Nanobody variants against a Streptomyces integrase

The nanobody covered a helical surface of a Streptomyces integrase. That surface combined alanines, a valine and a leucine with a histidine, a few aspartates and several arginines.

Target sequence (possibly a single domain): MDRHRIPDDLLAAQTAWYVTYERLVSVQHTGAAVHRRHLLALSRRIAAHPFWETPAGTPAARVELKEIGRRLAARDAAP

Starting nanobody: QWQLVESGGGLVQAGGSLRLSCTASGFIFSDHPMAWYRQTAGNEREWVAFIVSPGLILYAKSVKGRFTISRDNAKNTVYLQMNSLKPEDTAVYYCATWEELEGGRGITHWGQGTPVTVSS

Folding the sequences together gives this model.
């Protein structure tokens, strides 16, 4: 069995989720409700992605997705 | 009820530019990330670009630096500016968004697509 690469759109959605989460935590007065709605939409997109119905869509792949997404999101947040 | 209508496709020479538009209705547009995908005959749809907000945009590697996604929430419209077009960019372009249904299931809403042909 070879490994299957995580789809780029799934990576993008997970990355955007972490960026949105960081913005929600950082926002003091504006955009909190919008950020929450975006987080929900992104969570739903990630959970419903067709990749999870394929043999490559394993629990290990879900952990890998989160790790890569967090790393990509942190790269944009670095001072 | 949820409708997405793409426009702006056509025939263009390599190196040229096109601007695609996608107008949405039937949902609260500003609440939803929007994406562009493309599809060639016999292949699955390939992701191109993703926008949540003006400050949160991601691109596929194959188009980064050449394509720009943007949105105008007042017009319920998402755009794809395509520059430095290559024959490999020839495809039917679709905008997309996602609706969650009960039980955590979702459906992807697609437009009808707008064909783009890039000639050598």
């Amino acid at each position: 069995m070879d490994r299957h690469r995580i789809p780029d759109d799934l990576l993008a959605a997970q990355t955007a989720w972490y960026v949105t989460y960081e913005r929600l935590v950082s926002v003091q007065h504006t955009g909190a409700a919008v950020h929450r709605r975006h987080l929900l939409a992104l969570s739903r997109r990630i959970a419903a992605h067709p990749f999870w119905e394929t043999p490559a869509g394993t629990p290990a792949a879900r952990v890998e997705l989160k790790e890569i997404g967090r790393r990509l999101a942190a790269r944009d947040a670095a001072p | 009820q949820w409708q997405l209508v793409e426009s702006g496709g056509g025939l263009v020479q390599a190196g040229g530019s096109l601007r695609l538009s996608c107008t949405a209705s039937g949902f609260i547009f500003s609440d939803h990330p929007m994406a562009w995908y493309r599809q060639t005959a016999g292949n699955e749809r390939e992701w191109v670009a993703f926008i949540v907000s003006p400050g949160l945009i991601l691109y596929a590697k194959s188009v980064k630096g050449r394509f720009t996604i943007s949105r105008d929430n007042a017009k319920n419209t998402v755009y794809l500016q395509m520059n430095s077009l290559k024959p490999e960019d020839t495809a039917v372009y679709y905008c997309a968004t996602w609706e969650e249904l009960e039980g955590g299931r979702g459906i992807t809403h697609w437009g009808q697509g707008t064909p783009v042909t890039v000639s050598s």

At the start, the binder's CDR1 met target R37, H38, A41 and L42. CDR2 spread from target A12 to R23 and reached H38 and L42, while CDR3 rested on target R44 and R45. Framework residues Y37 and W47 covered the area around target D9.

Every structure and binding effect here is a computed estimate, and none was measured. Each variant was built on the baseline, meaning the best design up to that point. Mutations always refer to the binder, and numbering runs sequentially along each chain, without an antibody scheme.

1. With S53W, L56T and G106W, the target was predicted to be held far more weakly. Binder L56 had rested on target A16 and V19, while S53 and G106 had only grazed target R23 and A48, respectively. No reliable pose emerged. The tryptophans may have been too bulky, but no single mutation could be blamed.

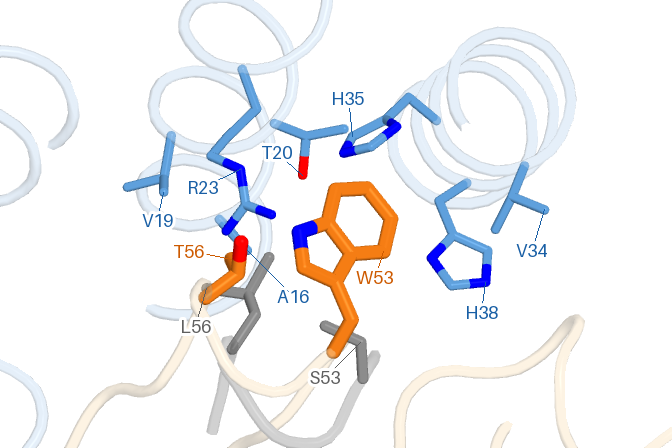
L56T and S53W near target A16, V19, R23 and H38, with old side chains gray, new ones orange and target residues blue. The close-ups each come from a single predicted structure, whose polar contacts are dashed; a bond that most other predictions lack is treated as absent in the text.

2. In silico, the W98Y variant's affinity was about on par with the baseline. Tryptophan had leaned on target R45, and tyrosine also reached R44 and A48. The wider footprint brought no clear benefit, so W98 stayed.

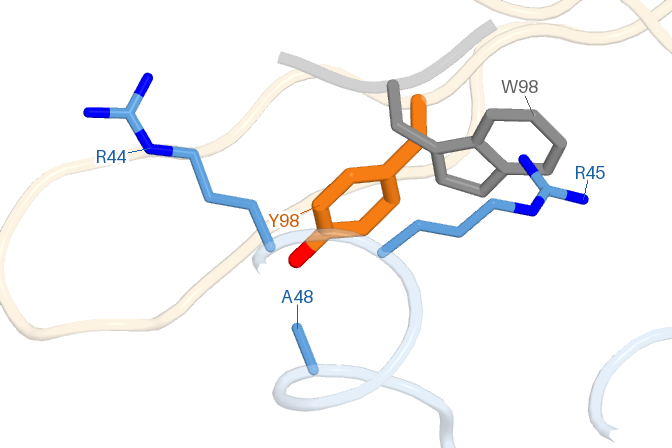
W98Y beside target R44, R45 and A48.

3. Against the baseline, the L58I variant roughly tied on predicted affinity. Isoleucine kept leucine's contacts with target A12 and T15 and added A16. The two equally sized hydrophobic side chains seemed interchangeable here, and the mutation was not kept.

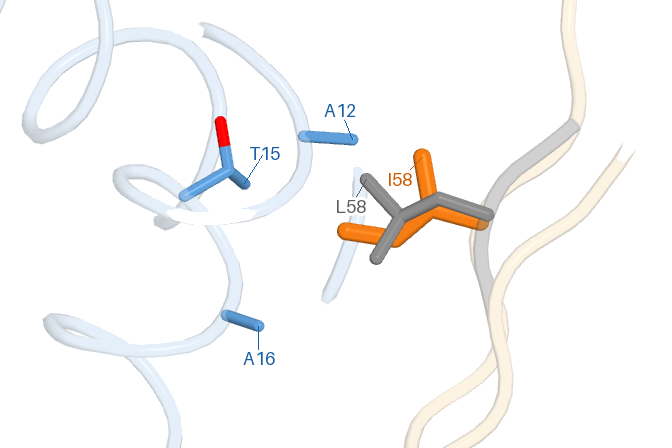
L58I with target A12, T15 and A16.

4. Together, D31E, V52A and L58V were expected to lower affinity sharply. Binder D31 had formed a salt bridge with target R37, V52 had touched target H38, and L58 had covered target A12 and T15. The variant could not be placed with confidence. Shortening two hydrophobic side chains plausibly left gaps, though the longer acid may also have mattered.

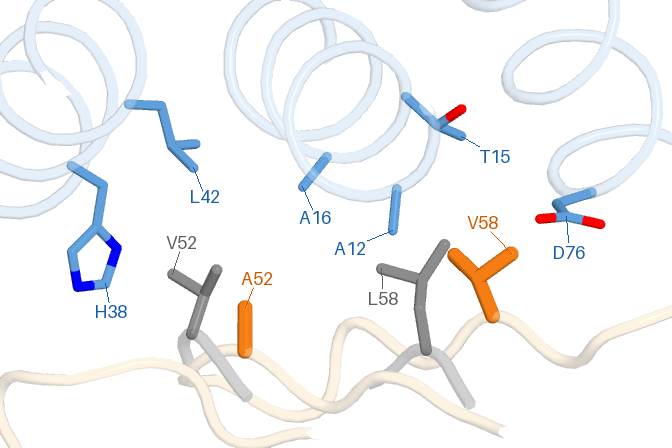
L58V and V52A among target A12, T15, A16, H38 and L42.

5. With L58Y, the target was predicted to be held more tightly. Tyrosine covered target A16 as well as A12 and T15. Binder F50 shifted from target A16 to A12, and binder Y37 lost its packing against target D9. Isoleucine had also reached A16 without a gain, so the broad ring probably suited this patch of small side chains better. This variant became the baseline.

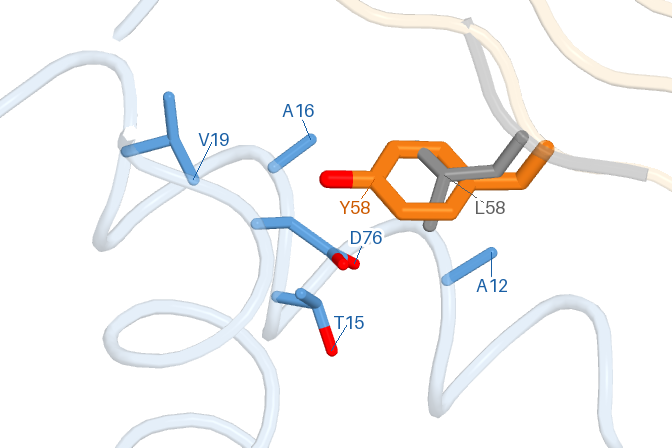
L58Y with target A12, T15, A16, V19 and D76.

6. In silico, the affinity of the S30G, Y58F and G104E variant was close to the baseline's. Phenylalanine covered the same target residues as tyrosine, suggesting that the ring mattered more than the hydroxyl. Position 30 kept its backbone hydrogen bond to target H38, and position 104 still made no lasting contact. None of these mutations was carried forward.

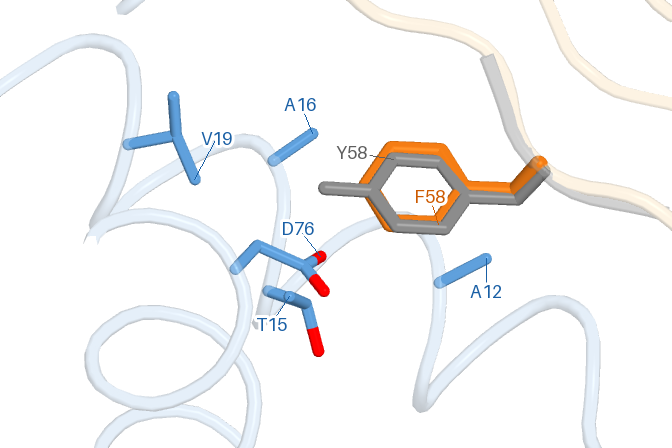
Y58F with target A12, T15, A16, V19 and D76.

7. Against the baseline, the V52F, S53T and W98D variant lost heavily on predicted affinity. Binder F52 added target A41 to valine's H38 and L42 contacts, T53 brushed target R23 and H38, and D98 replaced packing against target R45 with a salt bridge. However, binder S30 lost its bond to target H38, and binder P33 came off target L42. The larger residue at 52 may have displaced CDR1, although it was not tested alone.

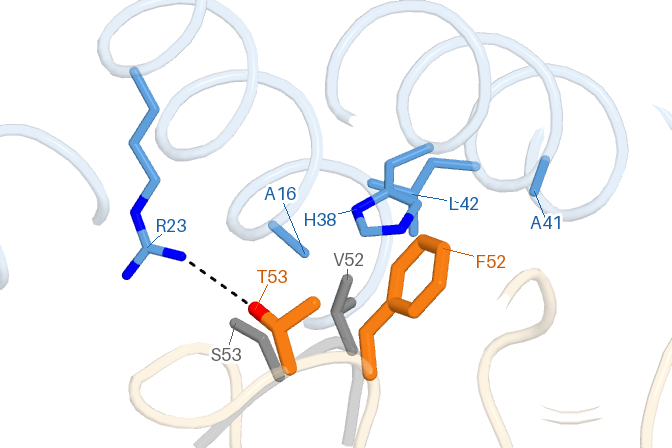
V52F and S53T near target R23, H38, A41 and L42.

8. L56G was expected to lower affinity for the target. Leucine had lain against target A16 and V19, whereas glycine only skimmed R23. Removing the side chain presumably left that hydrophobic patch uncovered.

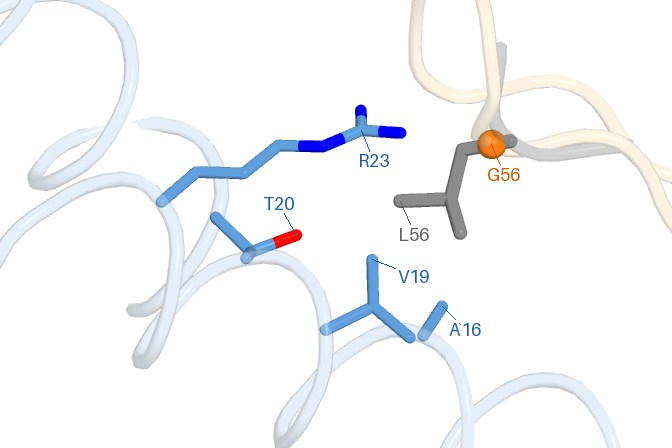
L56G beside target A16, V19, T20 and R23.

9. With L56V, W98D and G104I, the modelled grip on the target tightened. Valine still covered target A16 and V19, position 98 moved from target R45 to A41, and the new isoleucine lightly touched target R44. The backbone hydrogen bond to target R23 passed from binder G55 to P54. The gain could not be assigned to one mutation, and all three entered the baseline.

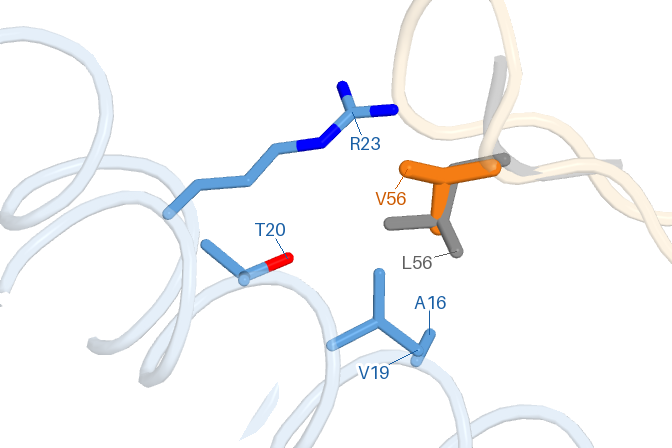
L56V beside target A16, V19, T20 and R23.

10. In silico, the affinity of the S53E, T97N and D98K variant declined steeply. Position 53 traded a hydrogen bond with target R23 for one with H35, and position 97 lost its faint contact with target R45. Lysine at 98 sat against that same arginine, where aspartate had touched target A41. Repulsion between the positive charges was a likely contributor.

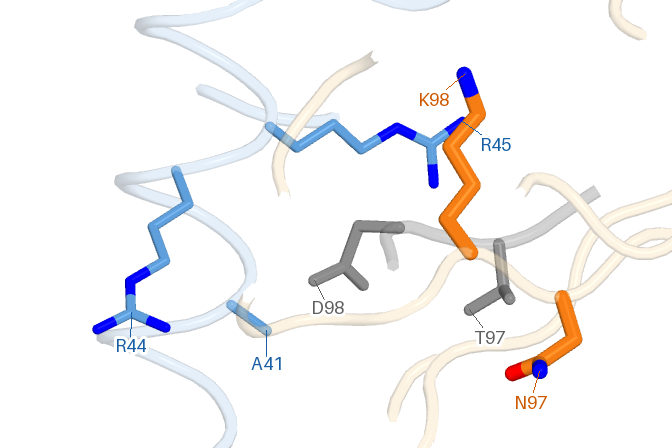
D98K and T97N near target A41, R44 and R45.

11. Against the baseline, the P54D, T97E and D98R variant lost by a wide margin on computed affinity. Binder P54 had bonded to target R23 through its backbone, while T97 and D98 had sat by target R45 and A41. With no dependable pose, the cause was uncertain. Losing proline's rigidity and adding positive charge near the target's arginines were both candidates.

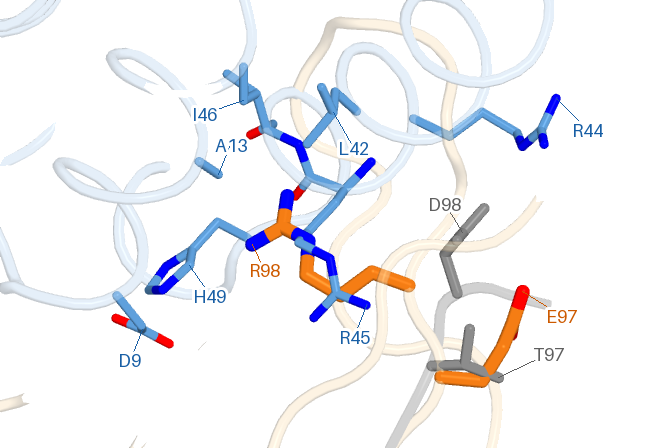
D98R and T97E laid onto the earlier design's pose, near target D9, L42, R44 and R45.

12. S53K was expected to lower affinity greatly. Serine had hydrogen-bonded to target R23, and the lysine variant gave no trustworthy complex. A long, positive side chain probably fitted poorly beside that arginine, through size, charge or both.

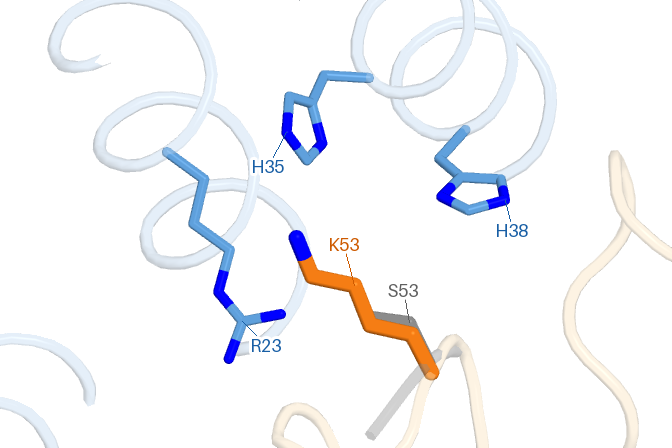
S53K laid onto the earlier design's pose, with target R23, H35 and H38.

13. With F50Y, V56L and G106E, the target was predicted to be held much more weakly. Binder F50 had contacted target A12, A13, L42 and R45, but tyrosine retained only A13 and L42. Leucine covered the same patch as valine, and glutamate settled against target R44. Binder P54 also lost its bond to target R23. A hydroxyl in a largely nonpolar site was a plausible cause, though not an isolated one.

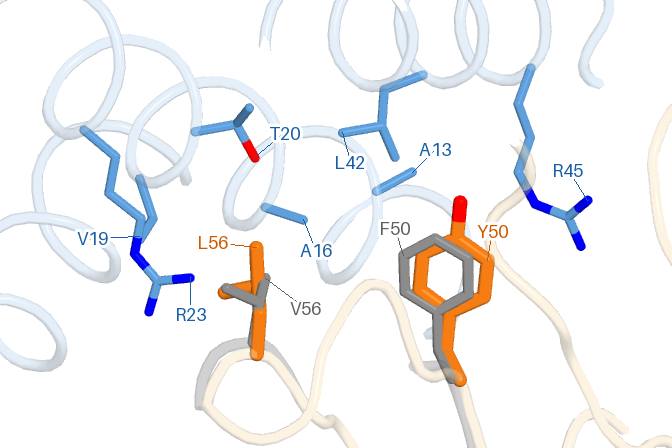
F50Y and V56L among target A13, A16, V19, L42 and R45.

14. In silico, the affinity of the V52A, V56L and Y58V variant fell far below the baseline's. Binder V52 had nestled against target H38 and L42, and Y58 against target A12, T15 and A16. No convincing pose remained. Leucine at 56 had been accommodated earlier, so the smaller side chains at 52 and 58 were the likelier problem.

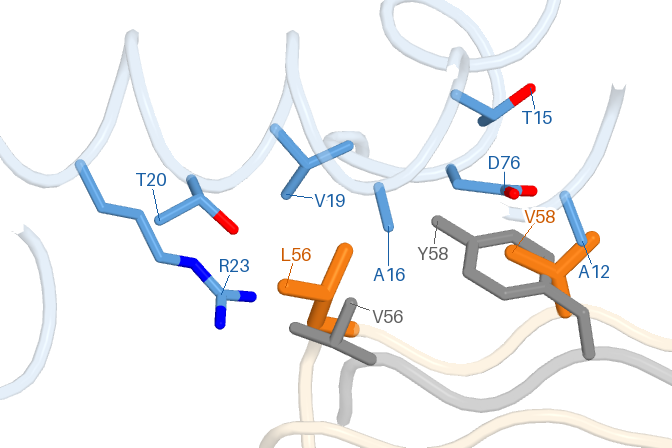
V56L and Y58V near target A12, T15, A16 and V19.

15. Against the baseline, the T97Y variant lost badly on predicted affinity. Threonine had only brushed target R45, tyrosine made no stable contact, and binder D98 even gained a salt bridge to that arginine. The contacts did not explain the loss.

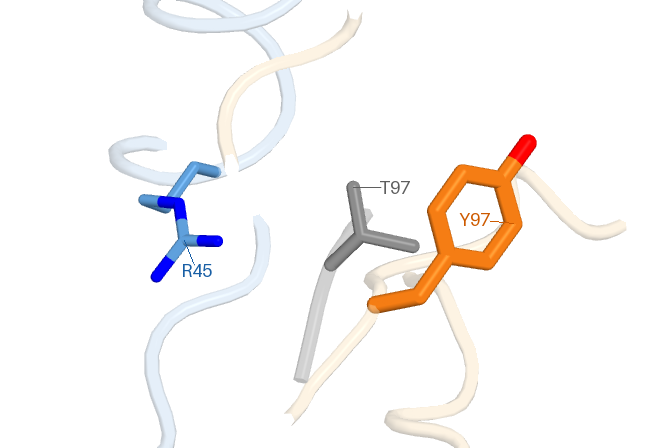
T97Y beside target R45.

16. G55D was expected to raise affinity for the target. Glycine had scarcely reached target R23, whereas aspartate formed a salt bridge with it. Binder S53 and P54 gave up their hydrogen bonds to that arginine, so the charge pair apparently outweighed them. G55D joined the baseline.

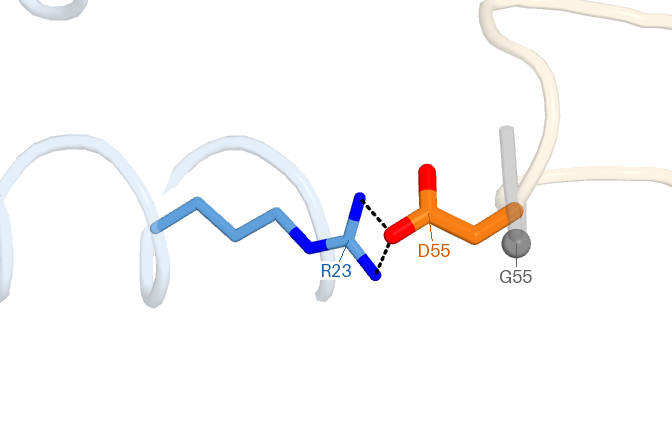
G55D beside target R23.

17. With F50Y, V52T and Y58R, the modelled hold on the target was far weaker. Binder F50 and V52 had shared target L42, and Y58 had covered target A12, T15 and A16 while hydrogen-bonding to D76. The variant had no reliable placement. All three mutations added polarity to mostly hydrophobic contacts, which probably accounted for the drop.

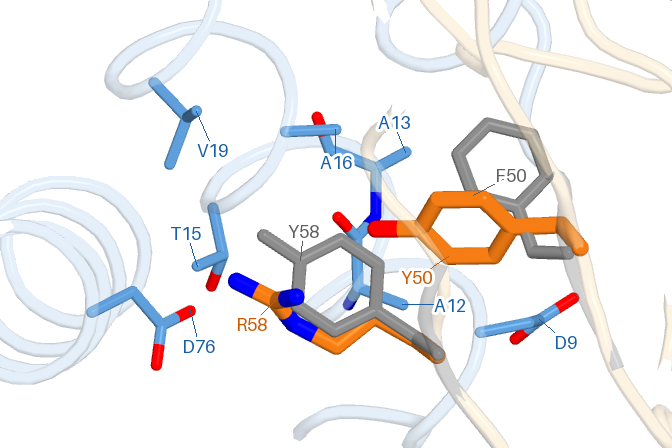
Y58R and F50Y laid onto the earlier design's pose, near target A12, A13, T15, A16 and D76.

18. In silico, the affinity of the H32I, D55Y and E100W variant declined sharply. Tyrosine lay against target R23 without aspartate's salt bridge, tryptophan contacted target R44 as glutamate had, and position 32 lost its light touches on target H38, A41 and R44. Removing two acids from beside arginines was a reasonable explanation, though H32I may have contributed.

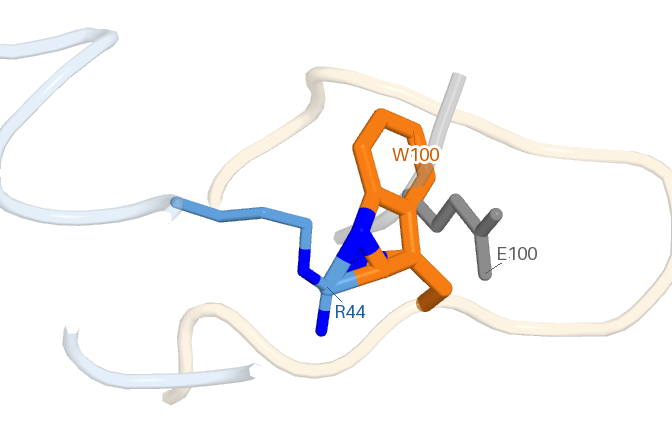
E100W beside target R44.

19. Against the baseline, the S30D variant roughly tied on predicted affinity. The hydrogen bond to target H38 persisted, as it had with glycine. Because that bond came from the backbone, the side chain probably mattered little, and S30 stayed.

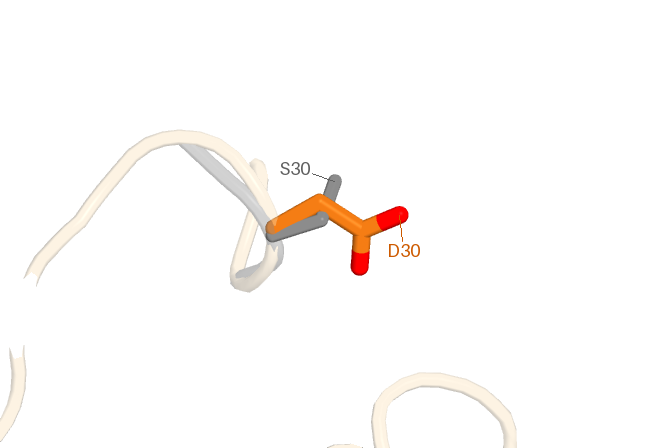
S30D, with no target residue close enough to be drawn.

The best design overall was variant 16, which carried G55D, L56V, L58Y, W98D and G104I. Its predicted binding was far better than the start's, and its interface was modelled with confidence.

Final sequence: QWQLVESGGGLVQAGGSLRLSCTASGFIFSDHPMAWYRQTAGNEREWVAFIVSPDVIYYAKSVKGRFTISRDNAKNTVYLQMNSLKPEDTAVYYCATDEELEGIRGITHWGQGTPVTVSS

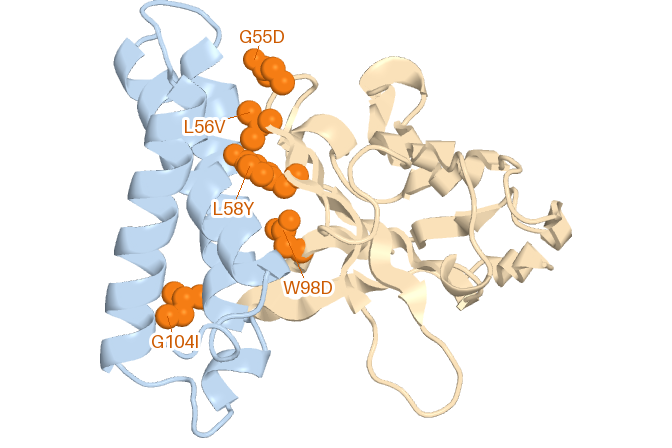
The whole final complex, with the target pale blue, the binder pale orange and side chains that differ from the start as orange spheres.

Taken together, the predictions favored a hydrophobic center with acids facing the target's arginines. In the center, binder F50 covered target A12, A13, L42 and R45, and V52 fitted against target H38 and L42. Position 56 suited an aliphatic side chain near target A16, and position 58 an aromatic ring over target A12, T15 and A16. Binder P33, Y37 and W47 also carried the interface but were never varied.

Around that center, binder D31, D55 and D98 formed salt bridges with target R37, R23 and R44, respectively, and binder E100 also lay against target R44. Of these acids, only D55 had its benefit shown by a single mutation. Binder position 30 tolerated serine, glycine or aspartate.

The predictions argued against lysine at 53, glycine at 56 and tyrosine at 97. Less certainly, because the mutations came in groups, they also disfavored positive charge at 98, resizing V52, shrinking 58 to valine, and putting more polar side chains at 50 and 52 or arginine at 58.